User: How can a helical binder grip a site where strands and loops mix small polar residues, exposed aromatic rings and charges of both signs?

The target is an SH3 domain-containing protein from Micromonosporaceae: MLATAGALALSASPAQAAPACPATDSGFLIGASQAGAEGVNTGTLTGTTDGGQYHVTCHYRGRHWVAPTGGSLTYVGDCYWNKEWYLIGGWTGRRNLSCP

The starting minibinder has 94 residues: GAKELIEKAMKLPSREEQKEAVKKALKEGASYSAEEVTKAGEELIREAGKSKEQQRRVLRVVFILVAKLFDKGILSEDDIEEILKKVIAVENAN

Predicted starting complex, target first:
């Protein structure tokens, strides 16, 4: 894919770069939901680590709340995690989750 | 409104089906304010009474809904905290 601007899009332009990181990545923490509690986090993009045309790492921060049935709402604090994209395989799931 | 969506979704057997029902409604144009979600959650929790299973089902769908509304830019993190505190306060009063 080496045409004029389109070939540069393949090699060097945004059209050929790794996809942009989604602005949000909210959802459930697996452990909280599987333990009989319900939980939610709010993931907001805090940064991108550019790995060239074949890899991007998206960094997220989100608040996390957990509520066991019949219990009180617990604010766990800010959680941080990564989500990555690879040219082969595509998007990963949530990685390197750290909650204070 | 929000109550009807939560009520329908919570009756589905799995979390994934519940997530898909909420996702579909929002894709079809449904949108809810923090106040609407709060009232819906409070009403359904009151209706659940002391049934732990029904309370859990309501909370699960409320959590799904607020996450999706956050992703759409409709709710803030502060909105979500307020909604969850109010809904859980009703649960604790049962």
């Amino acid at each position: 894919m080496l045409a004029t601007a389109g070939a540069l899009a393949l090699s060097a332009s945004p059209a050929q770069a790794a996809p942009a990181c989604p602005a949000t990545d909210s959802g459930f923490l697996i452990g909280a939901s599987q333990a009989g509690a319900e939980g939610v986090n709010t993931g907001t993009l805090t940064g991108t680590t550019d790995g060239g045309q074949y890899h991007v790492t998206c960094h997220y921060r989100g608040r996390h709340w957990v509520a066991p049935t019949g219990g009180s709402l617990t604010y766990v604090g800010d959680c941080y995690w990564n989500k990555e994209w690879y040219l082969i395989g595509g998007w990963t799931g949530r990685r390197n989750l750290s909650c204070p | 409104g929000a109550k009807e969506l939560i009520e329908k979704a919570m009756k589905l057997p799995s979390r994934e089906e519940q997530k898909e029902a909420v996702k579909k409604a929002l894709k079809e144009g449904a949108s809810y304010s923090a106040e609407e979600v709060t009232k819906a959650g409070e009403e359904l929790i009151r209706e659940a009474g002391k049934s732990k299973e029904q309370q859990r089902r309501v909370l699960r769908v409320v959590f799904i809904l607020v996450a999706k509304l956050f992703d759409k830019g409709i709710l803030s993190e502060d909105d979500i905290e307020e909604i969850l505190k109010k809904v859980i306060a009703v649960e604790n009063a049962n």

Expert: It has to cover hydrophobic surface while finding partners for the polar groups it buries. All structures and outcomes here are computed rather than measured.

User: Binder Glu81 forms a salt bridge with target Arg63 and rests against Trp65. Would Glu81Asp give me a better binder?

Expert: Yes, a better one is predicted, and the replacement is kept. Asp81 trades the salt bridge for a hydrogen bond to Trp65, probably because the shorter side chain positions its carboxylate near the indole NH.

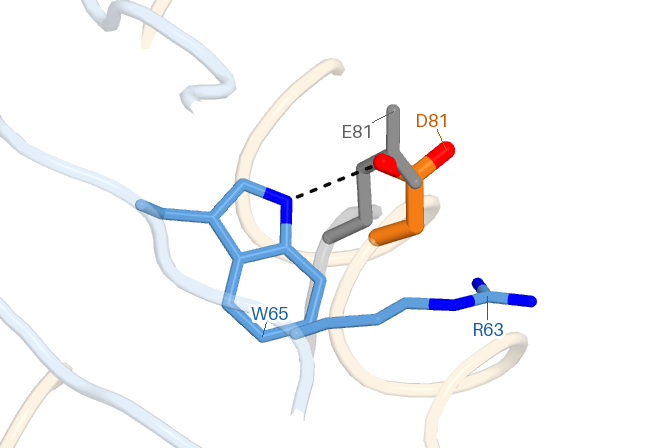
Glu81Asp beside target Arg63 and Trp65, with the old side chain gray, the new orange and target residues blue. Each close-up shows one of several predicted models, with close polar atoms joined by dashes; only those that persist from model to model count as bonds in the text.

User: How is binding affected by adding Lys19Ile + Ser51Asp + Ile88Asp? Lys19 touches target Phe28, Ile88 touches target Leu73, and Ser51 has no steady partner.

Expert: Positively, by prediction, making this the best design so far. Ile19 and Asp88 keep those partners, while binder Phe63 gains target Trp65 and Val66. The binder may sit more snugly, but no single replacement can be credited.

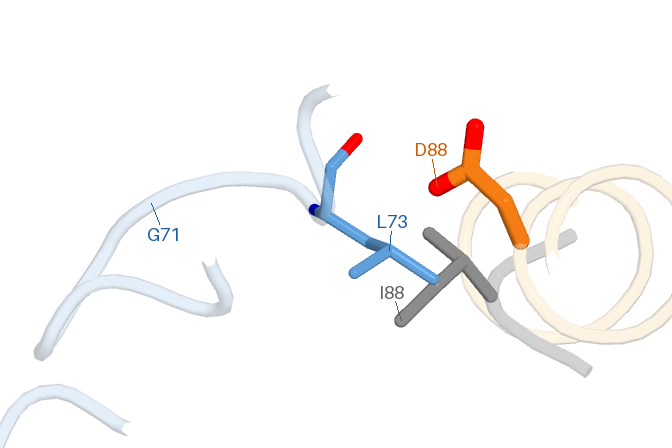
Ile88Asp beside target Gly71 and Leu73.

User: Binder Ala67 lies against target Phe28. Does Ala67Pro improve affinity?

Expert: No, predicted affinity drops. Proline contacts target Ser26, Gly27 and Val40 instead. Lacking a backbone NH, it may distort helix 4, which supplies much of the interface.

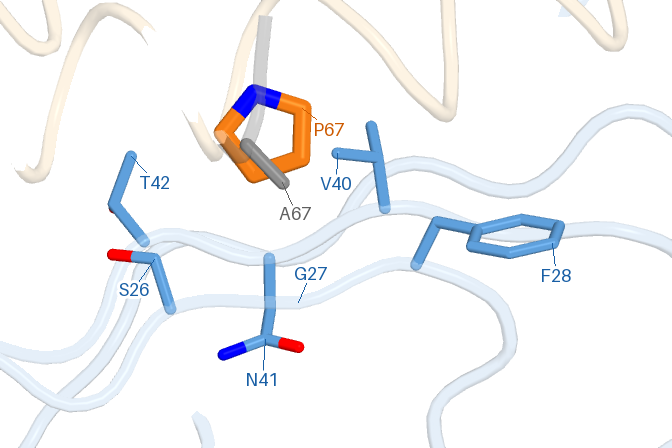
Ala67Pro near target Ser26, Gly27, Phe28 and Val40.

User: Would Phe63Tyr + Ala67Gln + Glu77Leu give me a better binder? Phe63 covers a target patch including Gly39, Val40 and Trp65, Ala67 meets target Phe28, and Glu77 pairs with target Arg63.

Expert: No, a far worse one is predicted, with no reliable bound arrangement. Crowding and a lost salt bridge are plausible causes, which this trial cannot separate.

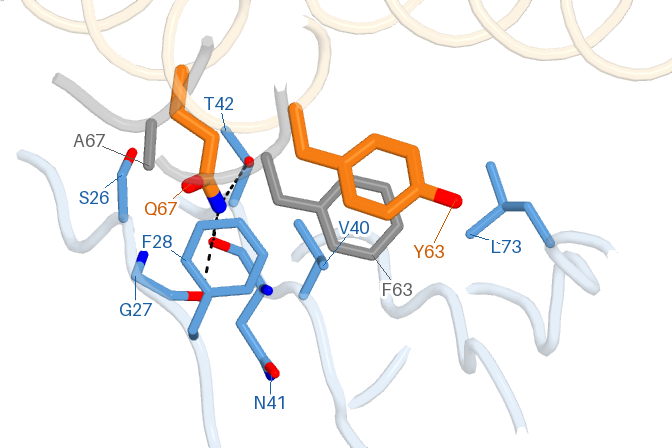
Phe63Tyr + Ala67Gln near target Ser26, Phe28, Val40 and Leu73.

User: How is binding affected by Arg15His + Glu77Arg + Glu91Pro? Arg15 pairs with target Glu38 and Glu77 with target Arg63, while Glu91 grazes target Gly71 and Leu73.

Expert: Very negatively in the prediction, which cannot place the binder with confidence. Arg77 might repel target Arg63, though the other replacements may contribute.

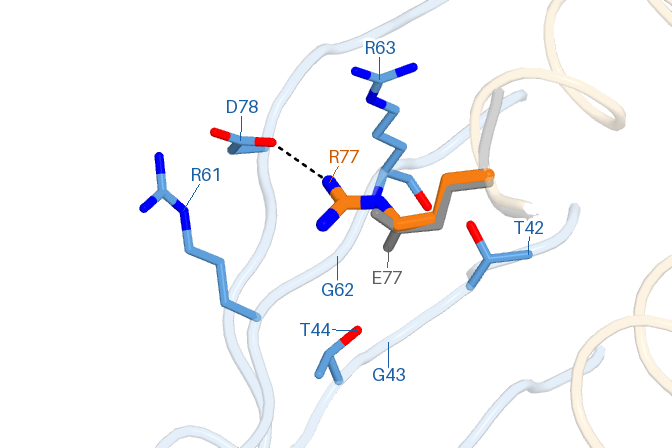
Glu77Arg near target Thr42, Arg61 and Arg63.

User: Binder Phe70 lies across target Thr24, Thr42 and Gly43. Does Phe70Ser improve affinity?

Expert: No, predicted affinity drops sharply, and no convincing complex forms. These small target residues probably offer a shallow platform that a ring can cover and serine cannot.

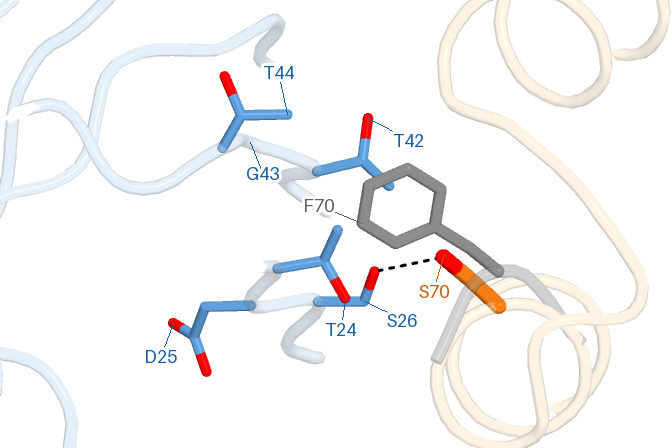
Phe70Ser near target Thr24, Thr42 and Gly43.

User: Would ordering Gln54Leu + Leu84Val + Asp88Val get me a better binder? Gln54 has no steady partner, Leu84 touches target Trp65, and Asp88 touches target Leu73.

Expert: No, an equivalent one is predicted, so these are not kept. Both valines retain those partners, and Val84 also reaches Leu73, suggesting some tolerance here. Binder Phe63 loses part of its packing, perhaps offsetting gains elsewhere.

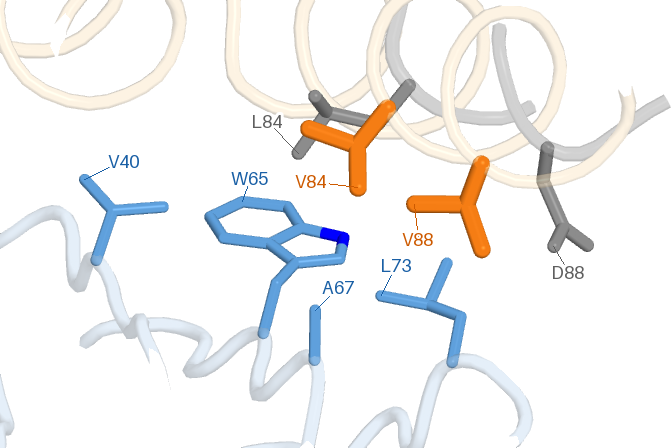
Leu84Val + Asp88Val near target Trp65 and Leu73.

User: What does Arg60Lys + Ala67Leu + Phe70Ser + Glu77Tyr do to binding? In order, the old residues meet target Glu38, Phe28, the platform around Thr42, and Arg63.

Expert: It is predicted to weaken greatly, leaving the binder's position uncertain. Phe70Ser was similarly damaging alone, so this says little about the others.

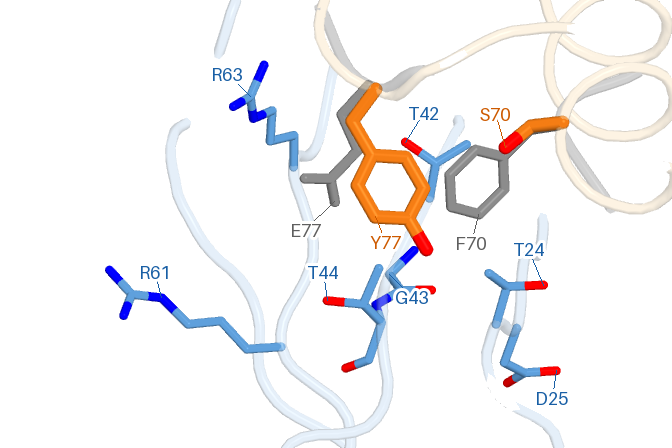
Glu77Tyr + Phe70Ser, overlaid on the earlier design's pose, near target Thr24, Thr42 and Arg63.

User: Binder Arg15 forms a salt bridge with target Glu38. Does Arg15Lys improve affinity?

Expert: No, predicted affinity drops. Lysine keeps the bridge and adds contact with target Phe28, while binder Leu59 and Phe63 lose some packing. The contacts at position 15 do not explain the decline.

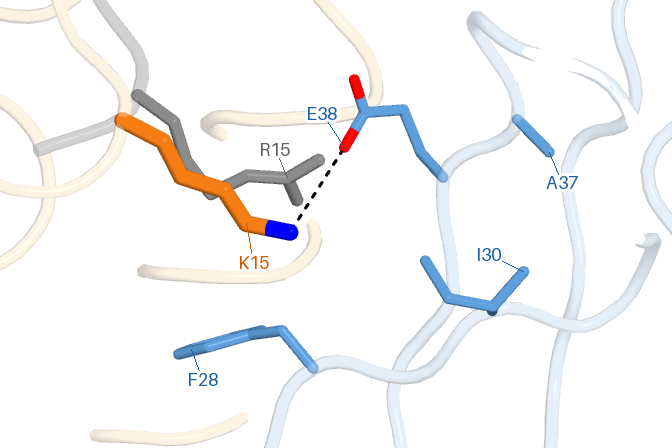
Arg15Lys near target Phe28 and Glu38.

User: Would Phe63Tyr + Phe70His + Glu77Phe + Glu91Arg make a better binder? The phenylalanines cover the target's Val40 and Thr42 patches, Glu77 pairs with target Arg63, and Glu91 skims the target's Gly71 loop.

Expert: No, a worse one is expected. Tyr63 keeps only target Glu38, Gly39 and Val40, and Phe77 touches Arg63 without pairing charges. His70 hydrogen-bonds to target Thr42 and Arg91 to the Gly71 backbone, apparently too little compensation.

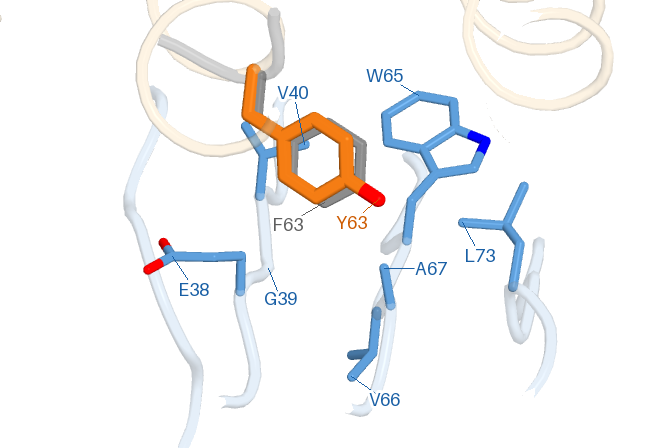
Phe63Tyr among target Glu38, Val40, Trp65 and Leu73.

User: How is binding affected by Gly1Ser + Ala21Phe + Leu59Phe + Glu91Leu? Gly1 and Ala21 lack steady target contacts, Leu59 touches target Ala67 and Leu73, and Glu91 brushes target Gly71 and Leu73.

Expert: Very positively, by prediction, and all four enter the best design so far. Phe59 keeps the same partners and may fill the space between them better. Leu91 only grazes the target, and Ser1 and Phe21 still lack partners, but this trial isolates no one contribution.

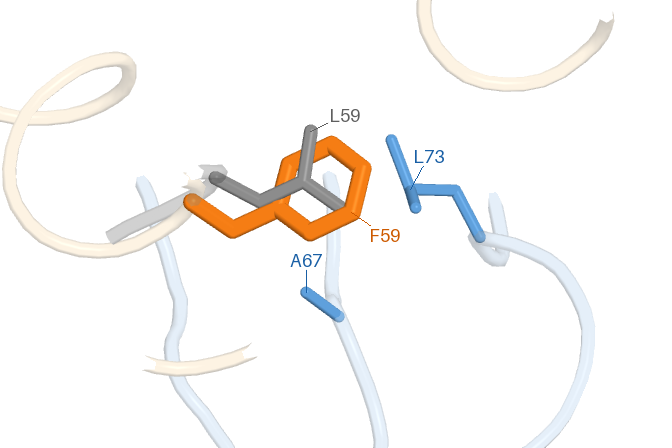
Leu59Phe beside target Ala67 and Leu73.

User: Does Arg56Lys + Arg60Ala + Asp71Asn improve affinity? Both arginines form salt bridges with target Glu38, and Asp71 hydrogen-bonds to target Ser26.

Expert: No, computed affinity falls steeply, with no dependable docking. Weaker charge pairing around Glu38 is a likely contributor.

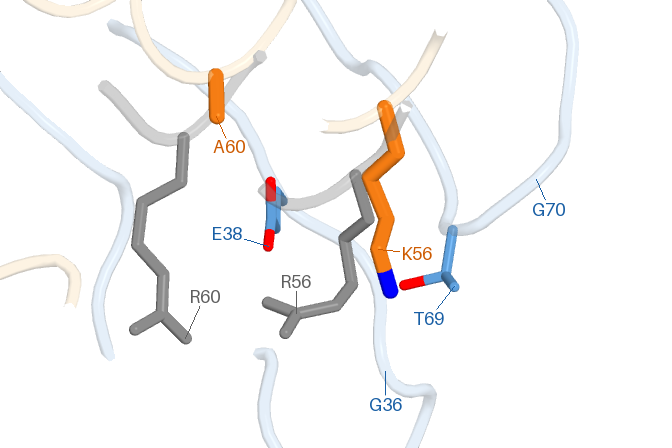
Arg56Lys + Arg60Ala near target Gly36, Glu38 and Thr69.

User: Would Lys52Leu + Arg60Glu + Asp81Leu give me a better binder? Lys52 touches target Gly70, Arg60 pairs with target Glu38, and Asp81 now engages target Arg63, Trp65 and Tyr75.

Expert: No, a far worse one is predicted, without a trustworthy complex. Glu60 would probably repel Glu38, and leucine cannot reproduce Asp81's polar bonds.

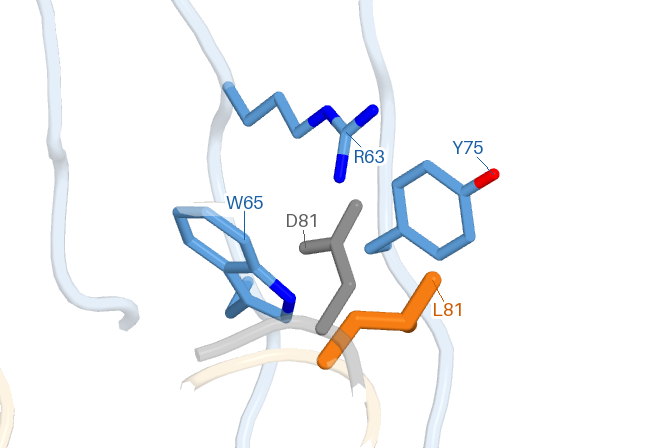
Asp81Leu near target Arg63, Trp65 and Tyr75.

User: How does binding respond to Asp71Asn + Glu77Arg + Asp78Leu + Asp88Glu? Asp71 hydrogen-bonds to target Ser26, Glu77 and Asp78 pair with target Arg63, and Asp88 hydrogen-bonds to target Leu73's backbone.

Expert: Very negatively in the prediction, and no clear binding mode emerges. Removing two acids around Arg63 while adding a positive charge may be responsible.

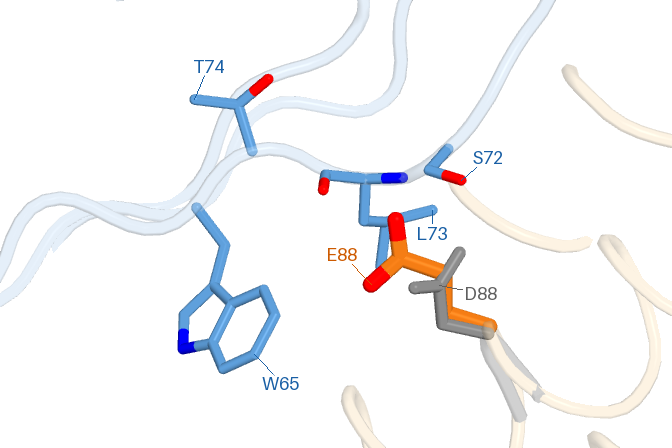
Asp88Glu, overlaid on the earlier design's pose, near target Ser72 and Leu73.

User: Binder Phe59 rests on target Ala67 and Leu73. Does Phe59Gln improve affinity?

Expert: No, predicted affinity drops greatly. Gln59 only skims target Glu38 and Ala67, and binder Phe63 loses some packing too. This patch appears to need hydrophobic bulk.

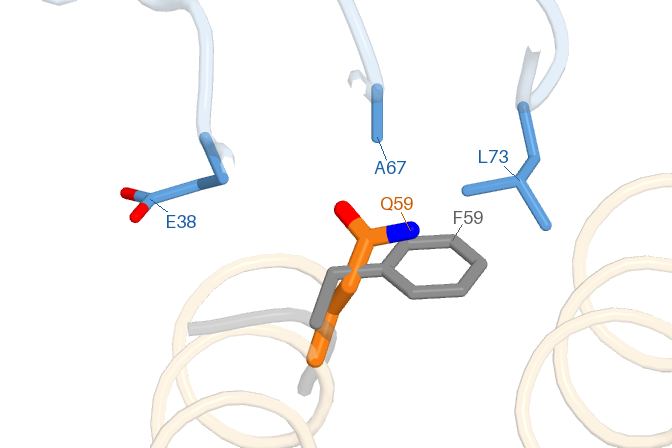
Phe59Gln near target Glu38, Ala67 and Leu73.

User: Binder Ile64 sits against target Phe28. Would Ile64Trp give me a better binder?

Expert: No, a far worse one is predicted. Tryptophan still touches Phe28, but binder Ala67 and Lys68 no longer do, suggesting that the large ring crowds them out.

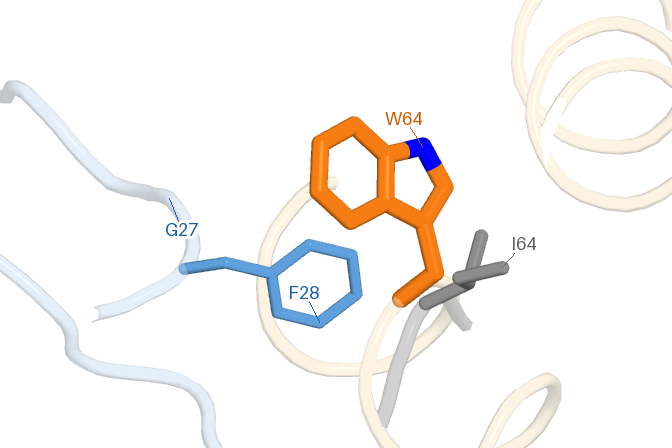
Ile64Trp beside target Gly27 and Phe28.

User: How is binding affected by Ile19Gly + Lys52Arg + Phe63Gln + Asp88Glu? In order, the old residues meet target Phe28, Gly70, the Val40 patch, and Ser72 with Leu73.

Expert: Very negatively, by prediction, with the bound arrangement unresolved. Losing the Phe63 ring is a plausible cause, and glycine may also loosen helix 2.

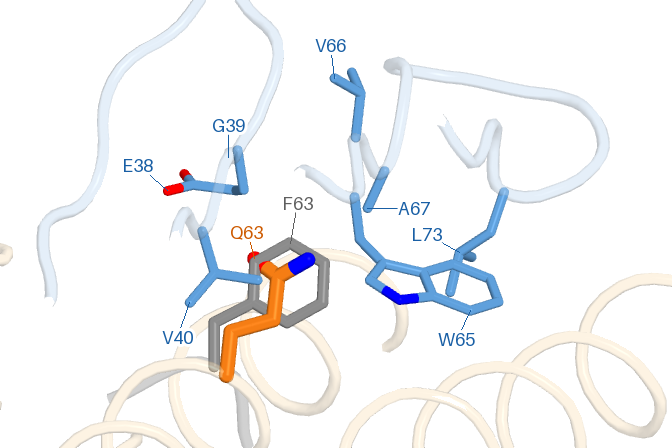
Phe63Gln, overlaid on the earlier design's pose, among target Glu38, Val40, Trp65 and Leu73.

User: Which design is best overall?

Expert: The one carrying Gly1Ser + Lys19Ile + Ala21Phe + Ser51Asp + Leu59Phe + Glu81Asp + Ile88Asp + Glu91Leu, whose confidently modelled interface ranks far above the starting design's.

Its sequence is: SAKELIEKAMKLPSREEQIEFVKKALKEGASYSAEEVTKAGEELIREAGKDKEQQRRVFRVVFILVAKLFDKGILSEDDIDEILKKVDAVLNAN

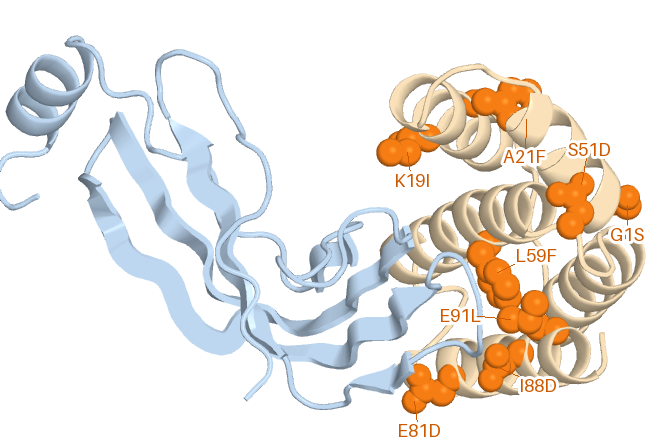
The final complex, with the target pale blue, the binder pale orange and the replaced side chains as orange spheres.

User: What does this target want from a binder?

Expert: The predictions favor phenylalanines along binder helix 4: Phe59 on target Ala67 and Leu73, Phe63 over the Val40 patch, and Phe70 across target Thr24, Thr42 and Gly43. Single replacements support positions 59 and 70, whereas Phe63's case rests on contacts and combined replacements. Near target Phe28, they prefer binder Ile64 to tryptophan and binder Ala67 to proline.

Around this core they favor complementary charges, with binder Arg56 and Arg60 facing target Glu38, and binder Glu77, Asp78 and Asp81 surrounding target Arg63, though that evidence comes mostly from combined replacements. Shape matters as well as charge, since aspartate outranks glutamate at binder position 81 and arginine outranks lysine at 15. Binder positions 84 and 88 appear more forgiving. The predictions argue against swapping the rings for polar side chains, crowding target Phe28, or reversing the paired charges.